# Substitutions in a minibinder against serine acetyltransferase

The target was serine acetyltransferase: MGVFSRIREDVAAARTHDPAARSNTEVFLAYSGLHAVWTYRLTNRLWRHGLRLPARLLSQFSRFLTGIEIHPGATIGRRLFIDHGMGVVIGETAELGDDVMLYHAVTLGGTSRHGVARGEKRHPTLEDGVTVGAGAKVLGPITIGAWSTIGANAVVTKDAPPSSLLVGIPAQARPAKPETAEHARGGNLLP

The starting binder was a 93-residue miniprotein: DEEKEDLKLLIILLEFNYKIAKQRYEQQSKSGKHYYLIKEVLERVEKKLKEAKKLMKNAKNPKDIKKVKKEILEILKLFAQLQKLFEEDEEEQ

Here is the predicted structure of the unmutated complex.
């Protein structure tokens, strides 16, 4: 897939998720979430080719400019949309599928444990279509099944099957209603 | 080849981030401790970006590619300097 095709796809996804978006030009120029993702894609290529210091330097500058920290080592699918984005952190071994949506202040964080090797999987996997509400913390090498919704400020430390609704501290998973799952694909989750 | 295309994309992205940083500078208070130093560093980044683009356009062999990589690394070092200077000015508010 070409660079322009990926950018066009990302802009279209952002417009689908944000009813306030007025034009492709506005999205391209003003949406920090897209700037962070676009920069990440190149820092990830640098990282994979062993150019880790350049990748980290550019990633940190991007974090400064956007408020969004994406480690170059993360694996991220297509059409990631980060809404507002301030305070989002995506760790080195995080894995995100396609059509994932993150609100501001979301942490996809690792656990520190005795014996964890450098580079060992210690950050979450979010399968396709997962939506993570503002302020949520998803911690450890857990898997959140496709099309699940994580409520605002939830603290998620355990696996969840597809189409789950996860709320609370610690979060409890329950099957999402069909309407909730449909809204997660196209909008915000309400309490 | 793939490496050459990656370097071209990297230069484009560096220029994009430079423009965002320049816009942030233009919106910054002139009373910041590092206001004029930030301007000077931004000018150095712009010059290095022009040099990197020229070197990339004329690159014919691995030695030329090494020169491009050197310029890119210098730009990244200047970005780190910019980040520190911006953050120091913003913290004093």
């Amino acid at each position: 897939m070409g660079v322009f095709s990926r950018i066009r796809e990302d802009v279209a996804a952002a417009r689908t998720h944000d009813p306030a978006a007025r034009s492709n030009t506005e999205v391209f120029l003003a949406y920090s979430g897209l700037h962070a993702v676009w920069t990440y894609r190149l820092t990830n290529r640098l990282w994979r080719h062993g150019l880790r210091l350049p990748a980290r330097l550019l990633s940190q500058f991007s974090r400064f400019l956007t408020g969004i920290e994406i480690h170059p080592g993360a694996t991220i699918g297509r059409r990631l949309f980060i809404d507002h984005g301030m305070g989002v952190v995506i760790g080195e071994t995080a894995e995100l599928g396609d059509d994932v949506m993150l609100y501001h202040a979301v942490t996809l964080g690792g656990t520190s444990r005795h014996g964890v090797a450098r580079g060992e999987k210690r950050h979450p996997t979010l399968e396709d279509g997962v939506t993570v509400g503002a302020g949520a913390k998803v911690l450890g090498p857990i898997t959140i099944g496709a099309w699940s919704t994580i409520g605002a400020n939830a603290v998620v430390t355990k696996d969840a099957p597809p189409s789950s609704l996860l709320v609370g501290i610690p979060a409890q998973a329950r099957p999402a209603k069909p309407e909730t799952a449909e809204h997660a694909r196209g909008g915000n989750l309400l309490p | 080849d793939e490496e050459k295309e990656d370097l071209k994309l990297l230069i484009i992205l560096l220029e994009f981030n430079y423009k965002i940083a320049k816009q942030r500078y233009e919106q910054q208070s002139k009373s910041g401790k590092h206001y004029y130093l930030i301007k000077e560093v931004l000018e150095r980044v712009e010059k290095k970006l022009k040099e990197a683009k020229k070197l990339m356009k004329n690159a014919k062999n691995p030695k030329d590619i090494k020169k491009v990589k050197k310029e890119i690394l210098e730009i990244l070092k200047l970005f780190a300097q910019l980040q520190k200077l911006f953050e120091e000015d913003e913290e004093e508010q």

All structures and binding effects described here were predicted by computation, and none was measured.

## 1. Mutant L10V

The L10V substitution, in helix 1 of the binder, had a negative predicted effect. Leu10 had rested against the target's Leu42, whereas the mutant could not be placed on the target with confidence. Valine is shorter and less suited to a helix, and either property may have mattered.

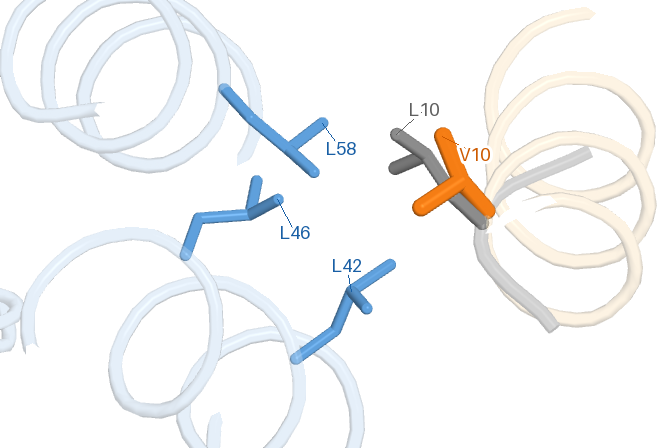
L10V is shown near Leu42, Leu46 and Leu58, with the old side chain gray, the new one orange and the target's residues blue. Here and below, any dashes link polar atoms that lie close in one sampled model; the text follows the consensus of the predictions, so the two can differ.

## 2. Mutant D6T

For D6T, also in helix 1, the predicted effect was positive. Asp6 had formed a salt bridge with the target's Arg45. Thr6 instead hydrogen-bonded to that arginine and packed against it, while the binder's Leu14 gained contact with the target's Leu58. Threonine offers both a hydroxyl and a methyl group, which may suit this partly nonpolar site better than a charge. This mutant became the parent sequence.

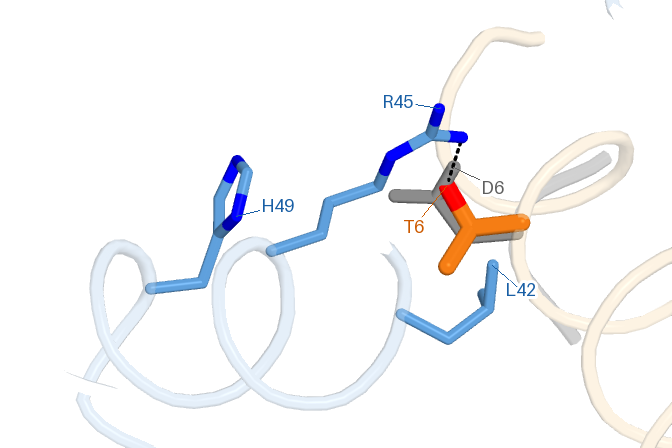
D6T is shown with target residues Leu42, Arg45 and His49.

## 3. Mutant A21Y

Introducing A21Y into helix 1 had a strongly negative predicted effect. The methyl group of Ala21 had lain against the target's Phe61, and with tyrosine no reliable binding arrangement emerged. There was probably too little room for an aromatic ring.

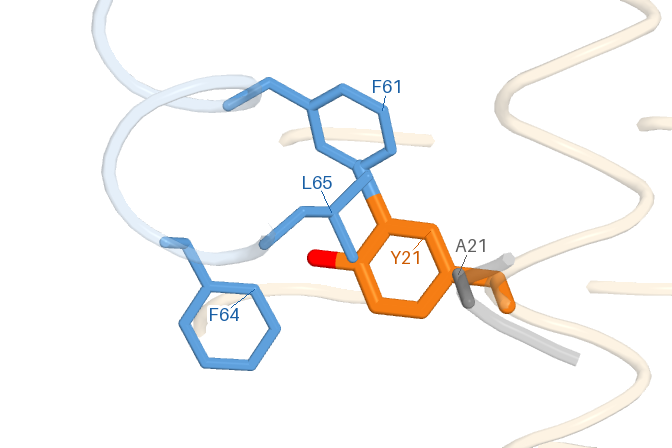
A21Y is shown beside the target's Phe61, Phe64 and Leu65.

## 4. Mutant F16I

The predicted effect of F16I was also strongly negative. Phe16, in helix 1, had packed against the target's Phe28 and His35, but the mutant's position on the target was uncertain. Although isoleucine is hydrophobic, it may have lacked the reach and flat face needed to meet these rings.

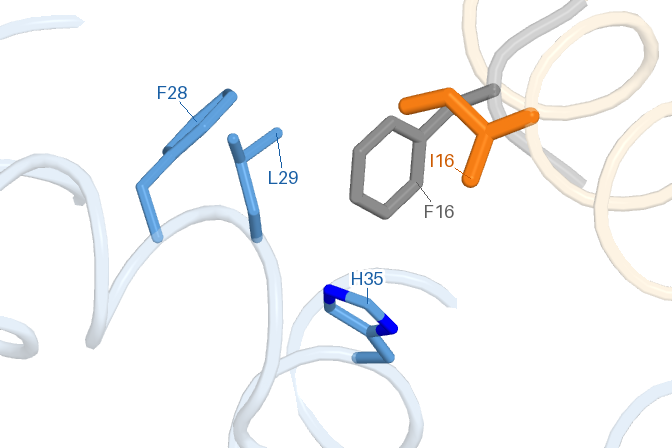
F16I is shown with target residues Phe28, Leu29 and His35.

## 5. Mutant L14H

L14H was essentially neutral in its predicted effect. Histidine touched the target's Leu58 from helix 1, as leucine had. Elsewhere, the binder's Glu5 gained a salt bridge to Arg45 and its Leu13 reached Leu58, while its Ala21 lost contact with Phe61. Position 14 thus seemed to tolerate a more polar side chain, but the parent sequence was retained.

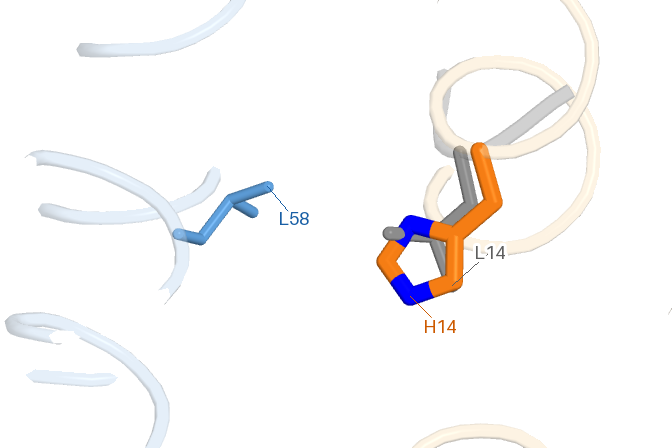
L14H is shown next to the target's Leu58.

## 6. Mutant I20A

With I20A in helix 1, the predicted effect was markedly negative. Ile20 had spanned the target's His35 and Leu65, whereas alanine reached only Leu65. The binder's Leu14 also parted from the target's Leu58. Removing most of the side chain probably left this part of the interface underpacked.

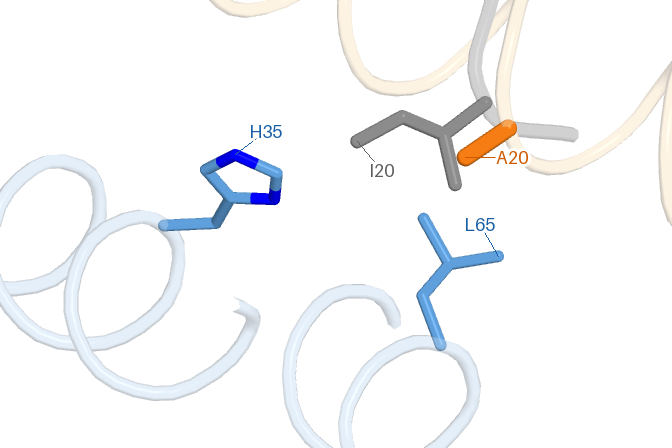
I20A is shown with the target's His35 and Leu65.

## 7. Mutant L76P

In helix 3 of the binder, L76P produced a large negative predicted effect. Leu76 had covered a hydrophobic patch formed by the target's Pro54, Leu57 and Leu58, and proline no longer reached Leu58. Proline also lacks the backbone amide hydrogen that a helix needs, so distortion may have compounded the loss of packing.

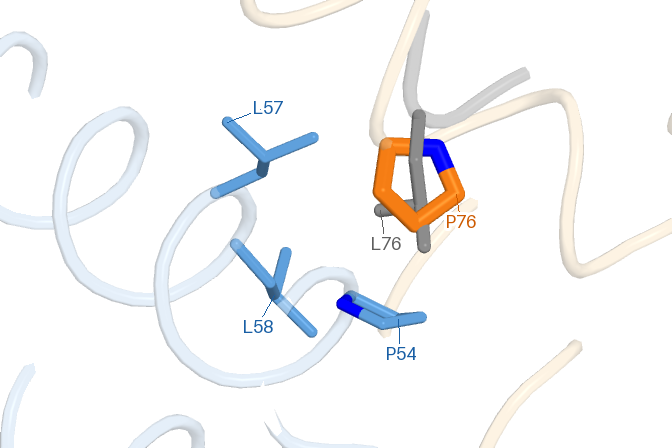
L76P is shown against target residues Pro54, Leu57 and Leu58.

## 8. Mutant Q83E

Q83E, further along helix 3, had a strongly negative predicted effect. Like Gln83, the glutamate packed against the target's Phe64, and it added a salt bridge to Arg63, although the binder's Leu14 lost contact with Leu58. The contacts alone did not explain so large a decline. Possibly the cost of shielding a charge from water beside an aromatic ring outweighed the new ion pair.

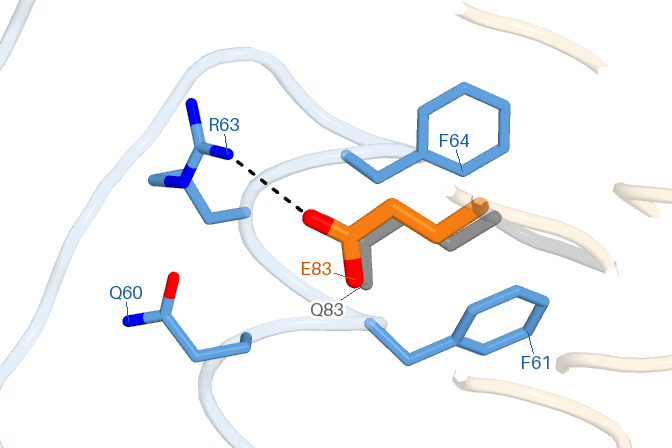
Q83E is shown among the target's Gln60, Phe61, Arg63 and Phe64.

## 9. Mutant L13E

The predicted effect of L13E, in helix 1, was negative. Leu13 had packed against the target's Thr39 and Leu42. Glutamate kept this packing and added hydrogen bonds to His35 and Thr39, while the binder's Leu14, Ile20 and Ala21 lost their respective contacts with Leu58, His35 and Phe61. The hydrogen bonds may not have repaid the cost of placing a carboxylate so close to nonpolar surface.

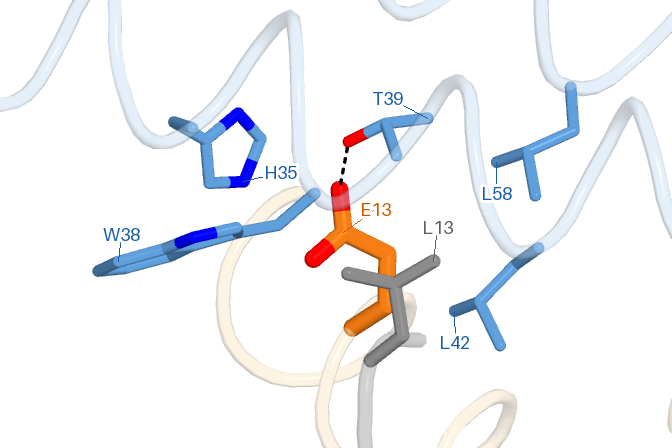
L13E is shown with target residues His35, Trp38, Thr39, Leu42 and Leu58.

## 10. Mutant L10M

L10M gave a negative predicted effect. In the parent sequence, Leu10 now lay against the target's Leu46, and methionine touched both Leu42 and Leu46, so the contacts offered no clear explanation. Since both shorter valine and more flexible methionine fared worse, the site may favor the particular shape of leucine.

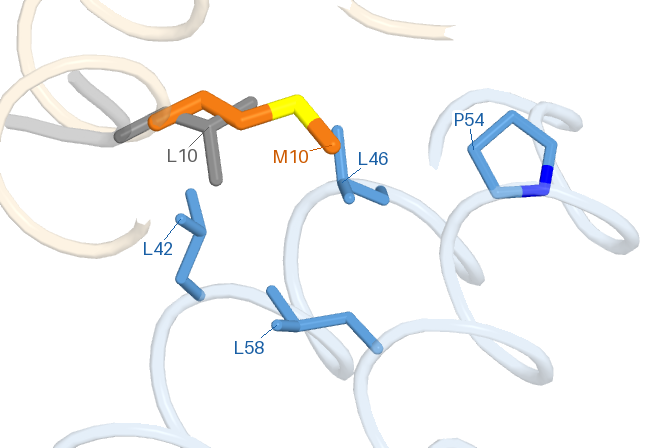
L10M is shown near the target's Leu42, Leu46, Pro54 and Leu58.

## 11. Mutant E87D

Despite conserving the charge, E87D had a sharply negative predicted effect. Glu87, in helix 3, had packed against the target's Phe64, and the mutant yielded no trustworthy model of the complex. Aspartate is shorter by a methylene group and less favorable in helices, so lost reach or a less stable helix could have been responsible.

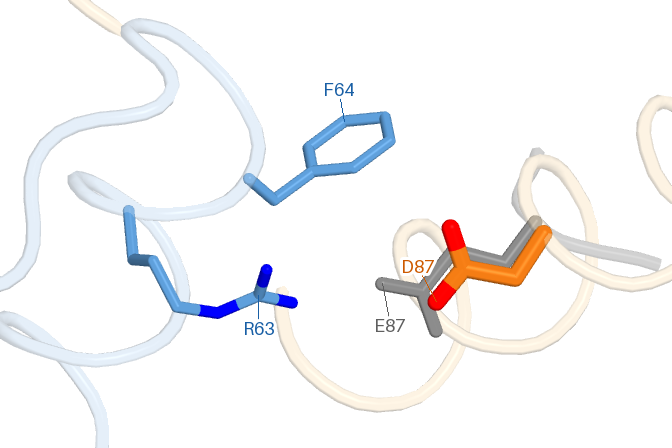
E87D is shown beside the target's Arg63 and Phe64.

## 12. Mutant L73I

For L73I in helix 3, the predicted effect was negative. Leu73 had only grazed the target's Pro54, whereas isoleucine packed against it. The firmer contact did not account for the outcome, although branching close to the backbone may have suited the helix less well.

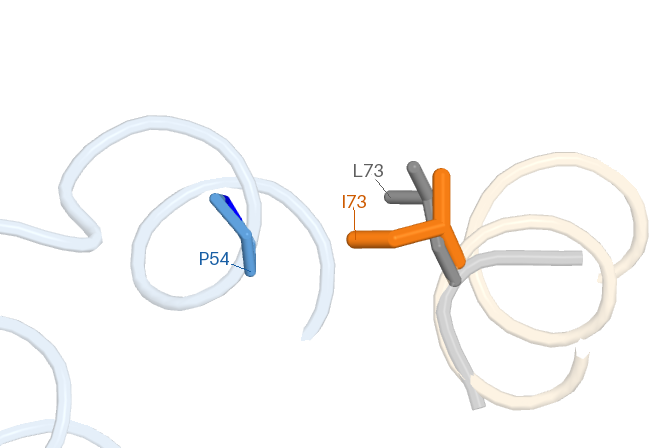
L73I is shown next to the target's Pro54.

## 13. Mutant L13K

L13K had a positive predicted effect. Lysine preserved the packing of Leu13 against the target's Thr39 and Leu42 and added a hydrogen bond to Thr39. The binder's Glu5 also gained a salt bridge to Arg45.

The binder's Leu14, Ile20 and Ala21 lost the same contacts as in L13E, so those losses could not by themselves explain the glutamate result. The difference more plausibly lay in the sign of the charge, or in lysine's longer hydrocarbon stem, which can pack like leucine while holding its polar tip further out. This mutant, carrying D6T and L13K, became the parent sequence.

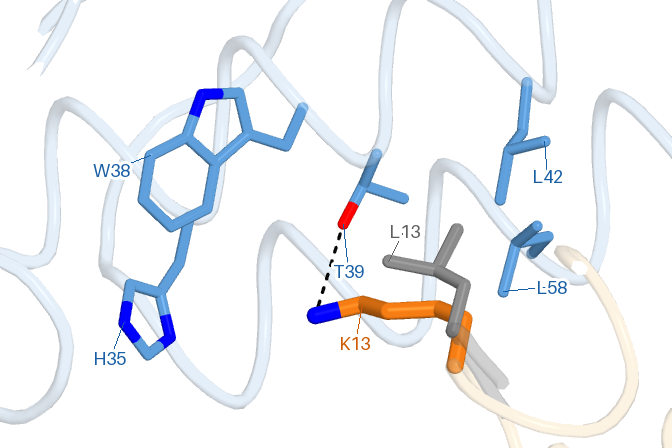
L13K is shown with target residues His35, Trp38, Thr39, Leu42 and Leu58.

## 14. Mutant Q83A

The predicted effect of Q83A was negative. Gln83 had packed against the target's Phe61 and Phe64, and alanine still touched both, while the binder's distant Glu5 lost its salt bridge to Arg45. A methyl group presumably covered less of the rings. Together with Q83E, this suggested that the position favored a side chain that was both fairly long and uncharged.

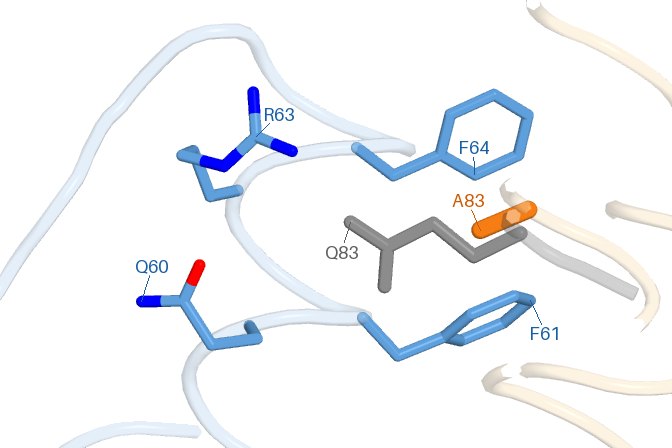
Q83A is shown among the target's Gln60, Phe61, Arg63 and Phe64.

## 15. Mutant L9G

Removing a helix 1 side chain through L9G had a negative predicted effect. Leu9 had contacted the target's Val3 and Leu42, whereas glycine merely brushed Leu42. The mutant probably suffered from reduced hydrophobic contact, from glycine's tendency to loosen a helix, or from both.

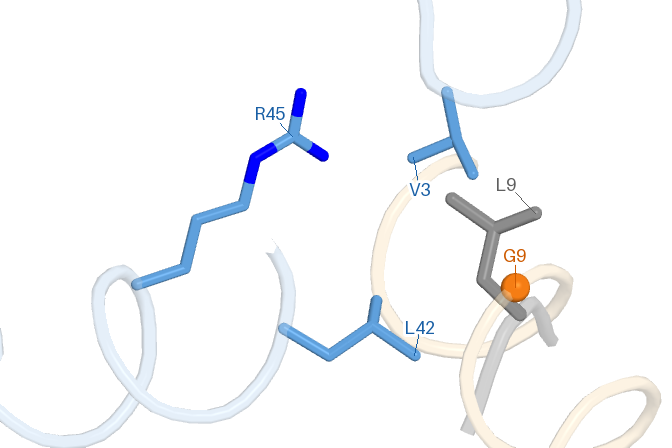
L9G is shown near the target's Val3, Leu42 and Arg45.

## 16. Mutant E3L

Near the start of helix 1, E3L had a positive predicted effect. Glu3 had made no persistent contact with the target, but leucine packed against His49. The binder's Thr6 also gained contact with Leu46, and its Lys69 with Leu51 in a target loop. In exchange, the binder's Glu5 lost its salt bridge to Arg45 and its Leu9 left Val3. Leucine appeared to extend the nonpolar packing at this end of the interface, and the substitution was kept.

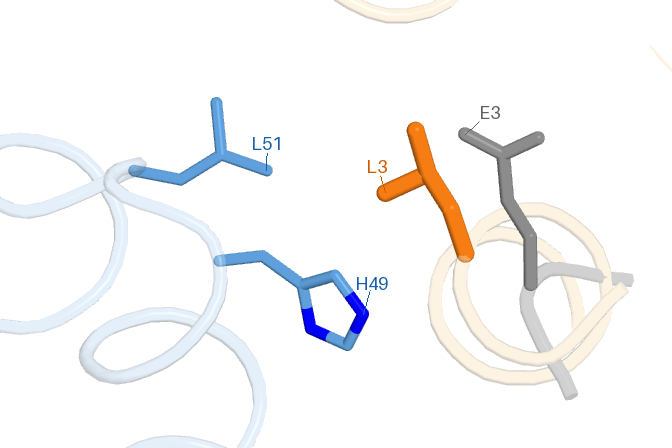
E3L is shown beside the target's His49 and Leu51.

## The final design

The best design combined E3L, D6T and L13K, and its predicted binding was far better than that of the starting binder: DELKETLKLLIIKLEFNYKIAKQRYEQQSKSGKHYYLIKEVLERVEKKLKEAKKLMKNAKNPKDIKKVKKEILEILKLFAQLQKLFEEDEEEQ

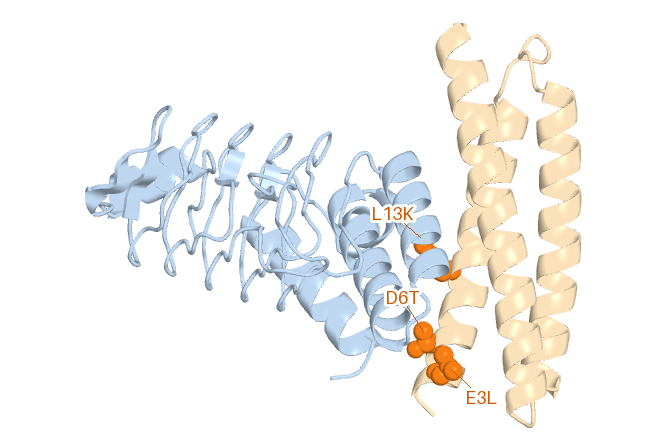
The whole final complex is shown with the target pale blue, the binder pale orange and the side chains that differ from the start as orange spheres.

## What the predictions favored against this target

The final interface was modelled with confidence, with binder helices 1 and 3 lying on a largely helical, hydrophobic face of the target. In helix 1, the predictions favored leucine at position 3 against the target's His49, threonine at 6 and leucine at 10 against Leu46, and lysine at 13, packing against Leu42 and hydrogen-bonding to Thr39. They also favored retaining the binder's Leu9, the ring of Phe16, the bulk of Ile20 and the small size of Ala21, whereas position 14 accepted either leucine or histidine.

In helix 3, leucines were preferred at positions 73 and 76, over the patch around the target's Pro54. Neutral glutamine was preferred at 83, against Phe61 and Phe64, and glutamate at 87, where it lay on Phe64 and formed a salt bridge with Arg63 in the final model. The binder's Asn17, Arg24, Phe79 and Phe86 also covered these phenylalanines, and its Glu2 paired with the target's Arg48, but these positions were not varied.

The predictions disfavored shortening well-packed side chains, adding bulk at position 21, putting proline or glycine into the contact helices, and placing glutamate at 13 or 83. An extra salt bridge or hydrogen bond was no guarantee of improvement. The favored side chains generally fitted the target's nonpolar surface closely, and any polar groups did best where they complemented that fit.